# Nanobody variants against the biphenyl dioxygenase ferredoxin subunit

The nanobody covers a surface of the biphenyl dioxygenase ferredoxin subunit made mostly of loops, with a few strand residues alongside. Acidic side chains mix with small hydrophobic ones, and the C-terminal stretch presents a tryptophan.

Target sequence: MADWVDVAPYAEFPPGAVRSVNVEGAQVAVFNLDGTCYAIEDVCTHDGGVLTGGAVEGDEVICPRHGARFCIRTGKVLGPPAYEDVAVFAVRVEGGIVQVRDTRWDERGF

Starting nanobody: QVQLVESGGGLVQAGGSLRLSCAASGFISRSNPMGWYRQAPGKQRELVAAIAFLDRTKYADFVEGRFTISRGNAKNTVYLQMNSLSVEDTAVYYCATVFMRTPYDKYFYWGQGTQVTVSS

Here is the predicted structure of the unmutated complex.
């Protein structure tokens, strides 16, 4: 079972906050959307660039390099020039700390 | 639907090497991670190695640098180069890929497995 990685104290991670953290070799963008946190791989599947720093419109992040769009909640690609989804990661608030975990490799869900 | 076919298993003496291959067919993209899992008799299946987008890799601690996962020229093929094998590596090795709906709602496609037997 992969470990939970600390992102930030929840009090310092209000709606609209974004942080990029390393989770066992994957770079993961964590977003607070209206009080609910979501995490997707911090990579644009078009060219491998970083998504953090891109504009956020509703539940979509827009890659700052060429404008590819991804759903923050689901990791689904929504607009060109990317055509492939990004990975999604588990997020929780535990003891006042926002934490993220890579669940891709666990054979079963938790 | 995704189909995975493993090959390259067999009998090898301790200290030897094997190279496993996995060919994937069907509805899969380069952003779908692929990996190798193994199951010894009476044990739970466990991750050995995985390769994800941009060839980012993950290895189980027990690999200890002995195995290398890589992609082939076709994005639908992965390999596991296994060196310095020991009896503890004896298991059925499965190729797998995972599709994630949410971080907690996912499903795996599995190959039929290939037996690796390491004799002392």

Numbering runs sequentially along each chain and follows no antibody scheme. Every structure and outcome here reflects how a prediction model sees the interface, and none comes from an experiment.

At the start, CDR1 meets target Glu84, CDR2 reaches Glu24 and the loop around Thr45, and CDR3 lies across Val88 to Ala90. Both CDR and framework residues contact target Trp105 and Glu107. Each variant is made from the baseline, the best design so far.

## 1. Ser31→Thr

Ser31→Thr in CDR1 raises predicted affinity and becomes the baseline. Serine hydrogen-bonds to target Glu84 and rests against it. Threonine gives up the bonding but extends the packing to target Thr45, while binder Ser29 picks up a hydrogen bond to Glu84. The added methyl group probably improves the fit between these loops.

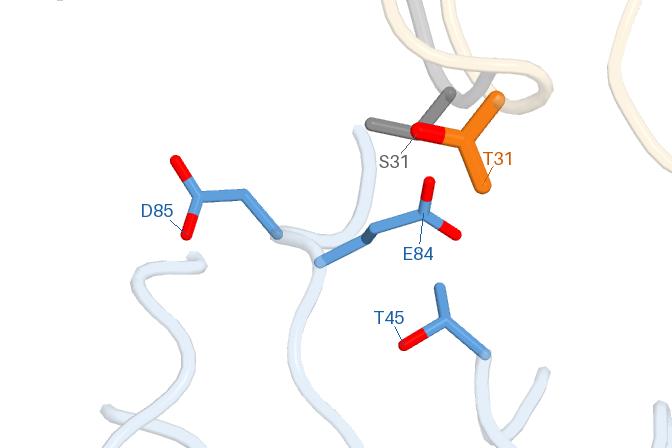
Ser31→Thr, with the old side chain in gray, the new one in orange, and target Thr45, Glu84 and Asp85 in blue. Throughout, dashed lines are the polar contacts of just the one model drawn; the description keeps to bonds found in a majority of the models.

## 2. Ala50→Arg

Ala50→Arg in CDR2 scores below the baseline and is dropped. Arginine keeps alanine's contact with target Trp105 and adds salt bridges to Glu24 and Asp102, but approaches the target's positive Arg104. Binder Leu47 and Lys58 also lose their packing against Trp105. Crowding and repulsion may outweigh the new bridges.

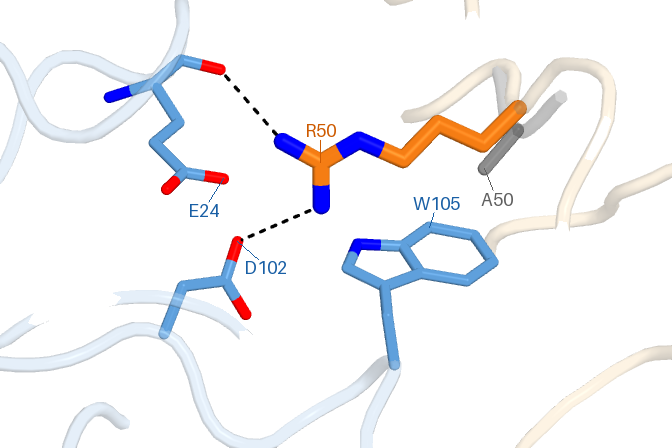
Ala50→Arg beside target Glu24, Asp102 and Trp105.

## 3. Thr57→Val

Predicted affinity holds about steady with Thr57→Val in CDR2, so threonine stays. It only grazes target Glu24, and the similarly shaped valine makes no lasting contact. The hydroxyl appears to contribute little to the interface.

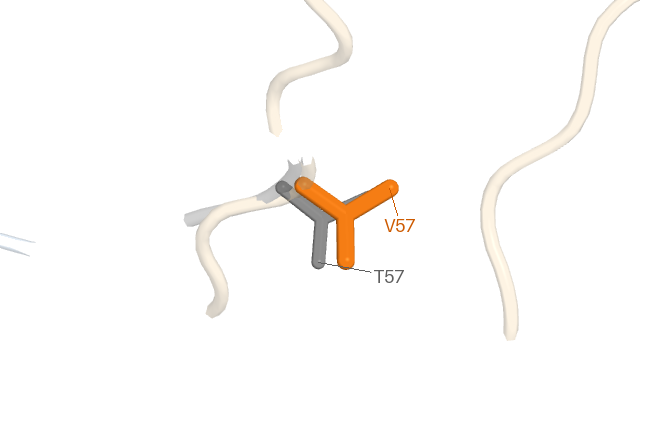
Thr57→Val, with no target residue near enough to draw.

## 4. Thr31→Gly

With Thr31→Gly, predicted affinity falls, and threonine is kept. Packing against target Thr45 and Glu84 dwindles to a faint touch on Glu84. Binder Ser29 loses its hydrogen bond to Glu84, and binder Arg30 its bond to the Thr45 backbone. Glycine's flexibility may loosen this whole stretch of CDR1.

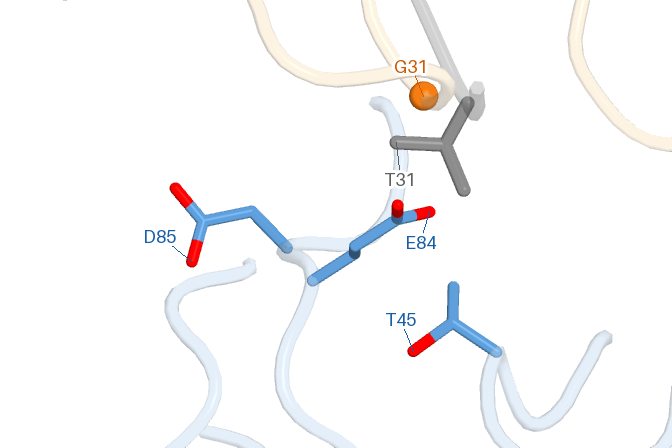
Thr31→Gly with target Thr45, Glu84 and Asp85.

## 5. Ser29→Thr

Ser29→Thr in CDR1 scores about level with the baseline and is not adopted. Serine's hydrogen bond to target Glu84 gives way to marginal contact, even though threonine also carries a hydroxyl. That bond seems dispensable on its own.

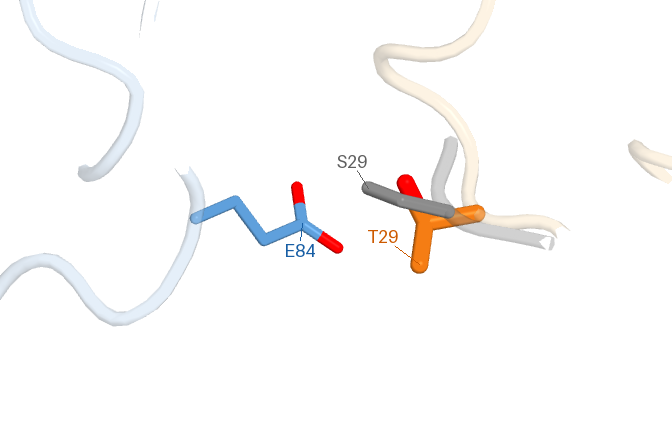
Ser29→Thr next to target Glu84.

## 6. Tyr104→Met

The CDR3 mutation Tyr104→Met leaves predicted affinity essentially unchanged, and tyrosine remains. The ring lies against target Ala90 and Phe110, whereas methionine only brushes Ala90, Arg101 and Thr103. Binder Ala52 gains packing with target Trp105. Either that compensates, or the ring's contacts matter little.

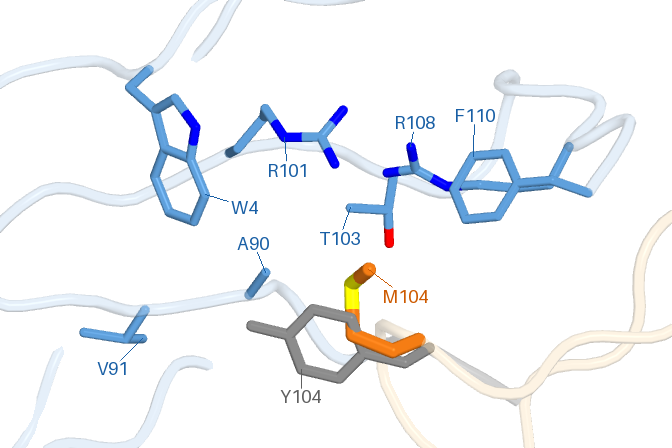
Tyr104→Met among target residues including Ala90, Arg101, Thr103 and Phe110.

## 7. Met100→Glu

Met100→Glu in CDR3 scores below the baseline and is set aside. Both side chains pack against target Val88 and Arg104. Binder Arg56 and Lys106 gain contacts, though Lys106 loses its hydrogen bond to the target Asp106 backbone. These shifts do not clearly explain the result. Glutamate forms no salt bridge with Arg104, so partly burying its charge may be the cost.

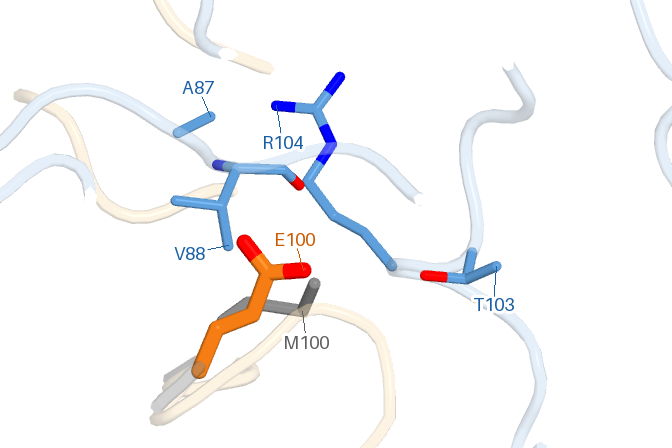
Met100→Glu with target Ala87, Val88, Thr103 and Arg104.

## 8. Met100→Gln

Predicted affinity rises with Met100→Gln, which is carried forward. Glutamine preserves the packing against target Val88 and Arg104 and adds a hydrogen bond to the Val88 backbone. Nearby, binder Lys106 shifts its packing from target Asp106 to Thr103 and Arg104, and binder Tyr104 leaves target Phe110. The neutral amide can donate a hydrogen bond, unlike methionine or charged glutamate, which plausibly explains its advantage.

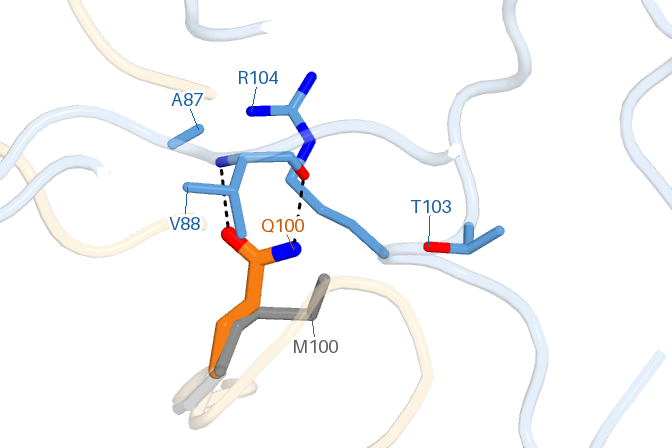
Met100→Gln with target Ala87, Val88, Thr103 and Arg104.

## 9. Lys58→Met

Lys58→Met in CDR2 scores far below the baseline, so lysine stays. Lysine forms a salt bridge with target Glu24 and leans on Trp105. The variant cannot be placed reliably on the target, leaving its contacts unknown. Methionine has similar reach but no charge, which points to the missing bridge as a likely cause.

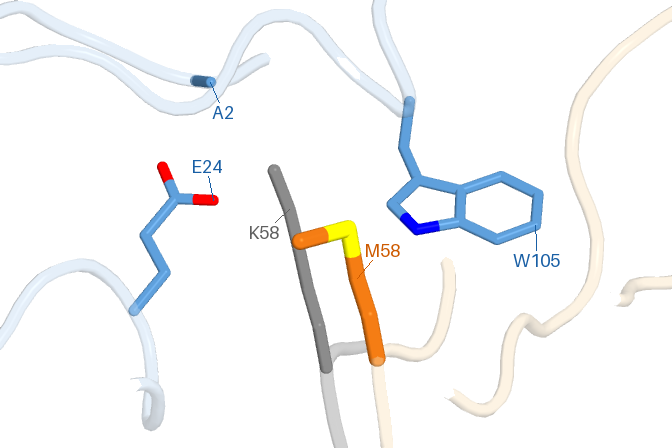
Lys58→Met near target Ala2, Glu24 and Trp105.

## 10. Gln100→Val

Gln100→Val lowers predicted affinity and is discarded. The hydrogen bond to the target Val88 backbone disappears, and packing against Val88 and Arg104 fades to slight contact. Short, branched valine apparently lacks both the reach and the polar tip that suit this site.

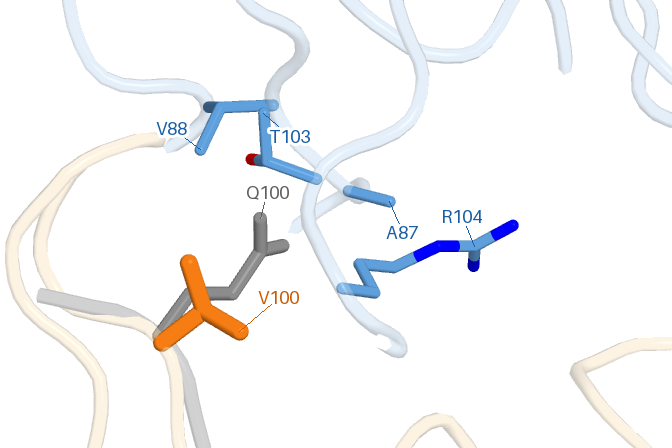
Gln100→Val beside target Ala87, Val88, Thr103 and Arg104.

## 11. Pro103→Thr

The CDR3 variant Pro103→Thr scores below the baseline, and proline is retained. Proline sits against target Val88, Phe89 and Ala90, and its backbone hydrogen-bonds to target Thr103. Threonine keeps only the Phe89 and Ala90 contacts, while binder Tyr104 and Lys106 lose some packing too. The rigid ring may hold CDR3 in a shape that matches this patch.

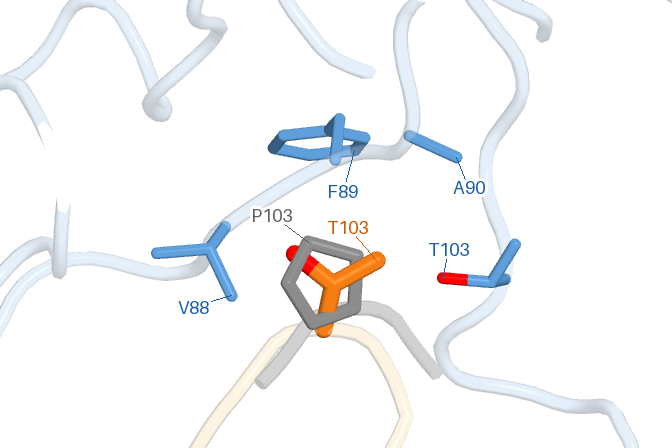
Binder Pro103→Thr with target Val88, Phe89, Ala90 and Thr103.

## 12. Ala52→Tyr

Ala52→Tyr in CDR2 scores above the baseline and replaces it. Alanine scarcely reaches target Arg104, whereas tyrosine packs against it and hydrogen-bonds to Trp105, probably filling unused space. CDR1 also adjusts: binder Arg30 and Thr31 gain hydrogen bonds to target Glu84 and the Asp85 backbone, respectively, and binder Pro33 meets Arg104. Some packing against target Val43, Glu84 and Glu107 is lost in exchange.

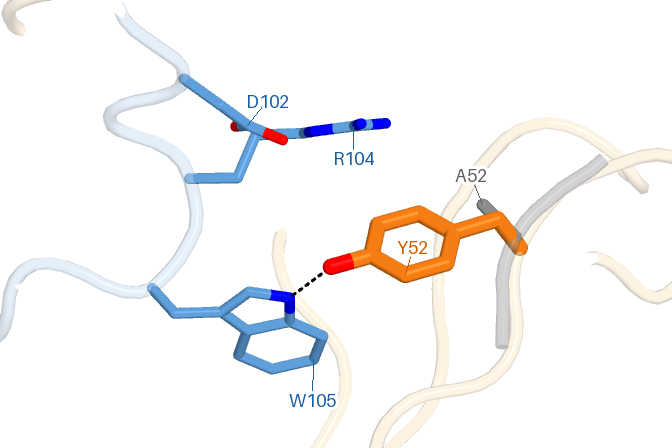
Ala52→Tyr alongside target Asp102, Arg104 and Trp105.

## 13. Tyr52→Thr

Predicted affinity falls with Tyr52→Thr, so tyrosine stays. Threonine rests against target Trp105 but loses the hydrogen bond to it and the packing against Arg104. The CDR1 contacts that arrived with tyrosine vanish too. A hydroxyl alone seems insufficient without the ring's length and surface.

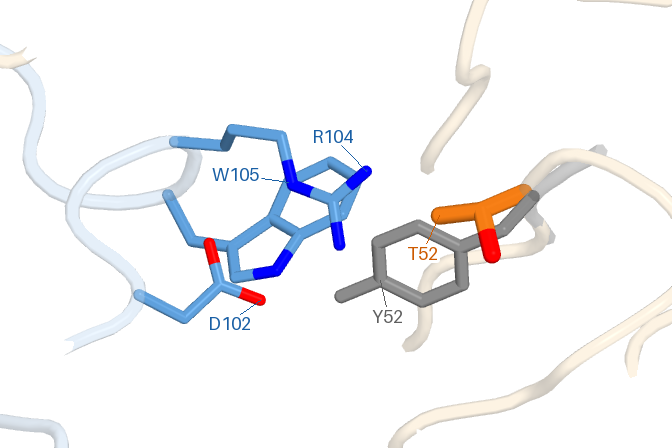
Tyr52→Thr alongside target Asp102, Arg104 and Trp105.

## 14. Gly35→Ala

With Gly35→Ala at the end of CDR1, predicted affinity falls sharply, and the mutation is rejected. Glycine hardly touches target Trp105. Alanine packs against it and binder Tyr52 gains contacts, but binder Tyr37 and Arg56 lose their hydrogen bonds to the backbones of target Trp105 and Glu24, respectively. Binder Arg30 also loses packing with target Glu84. Even a methyl group may displace the tryptophan enough to disturb the wider interface.

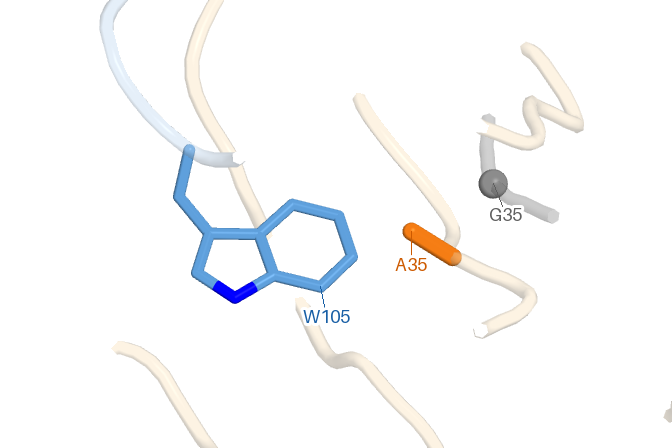
Gly35→Ala next to target Trp105.

## 15. Arg30→Pro

Arg30→Pro in CDR1 scores far below the baseline and is not kept. Arginine engages target Glu84 through a salt bridge, packing and a hydrogen bond from its own backbone, and also bonds to the target Thr45 backbone. The model finds no dependable binding arrangement for the variant. Proline removes the charge and the backbone NH and constrains the loop, any of which could be responsible.

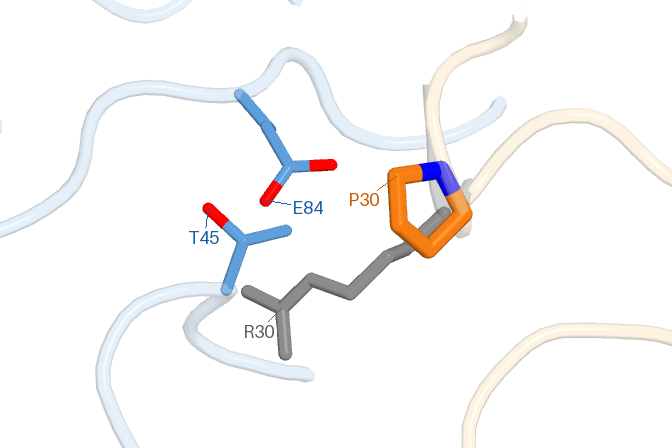
Arg30→Pro laid onto the baseline's pose, with target Thr45 and Glu84.

## 16. Ala50→Gly

Ala50→Gly lowers predicted affinity, leaving the baseline as it is. Alanine's packing against target Trp105 shrinks to a glancing contact. Binder Tyr52 and Arg45 gain contacts, while binder Arg56 loses its hold on target Glu24 and Ala26 and moves away from Arg104. Since arginine also scores below alanine here, the space appears to suit a small side chain.

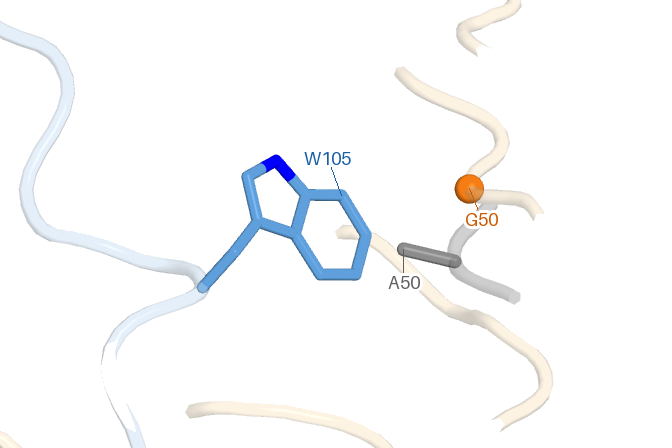
Ala50→Gly next to target Trp105.

## The final design

The best design is variant 12, which carries Ser31→Thr, Ala52→Tyr and Met100→Gln. It scores far above the starting nanobody, and its interface is predicted with confidence.

Final sequence: QVQLVESGGGLVQAGGSLRLSCAASGFISRTNPMGWYRQAPGKQRELVAAIYFLDRTKYADFVEGRFTISRGNAKNTVYLQMNSLSVEDTAVYYCATVFQRTPYDKYFYWGQGTQVTVSS

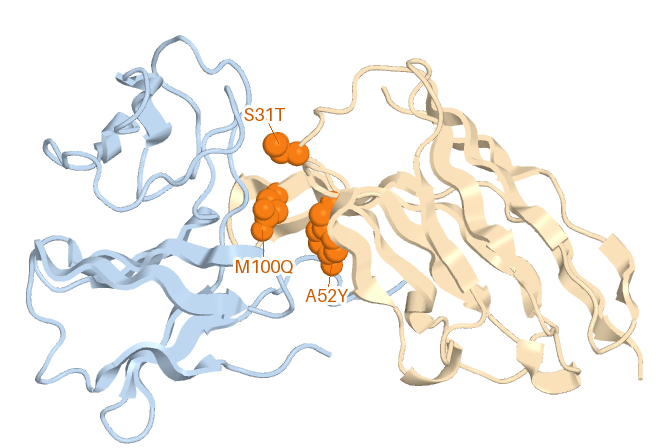
The final complex, with the target in pale blue, the binder in pale orange and the side chains that differ from the start as orange spheres.

## What this target wants from a binder

Around target Arg104 and Trp105, the predictions favor closely matched sizes: glycine at binder position 35, alanine at 50, and a long aromatic side chain with a polar tip, tyrosine, at 52. Binder Tyr37, Arg45, Leu47, Phe108 and Trp110 also contact the C-terminal stretch, but remain untested.

Opposite target Glu84 and Glu24, they favor the positive binder residues Arg30 and Lys58, with Thr31 packing against target Thr45. Along target Val88 to Ala90, they favor a neutral hydrogen-bonding amide at binder position 100 and a rigid proline at 103. Binder positions 29, 57 and 104 tolerate the substitutions tried.

The predictions argue against adding bulk at binder position 35, placing a large charged residue at 50, trimming 31, 50 or 52, putting an acid or a short branched residue at 100, and giving up Arg30, Lys58 or Pro103. A new contact appears to help only when it outweighs what it disturbs nearby.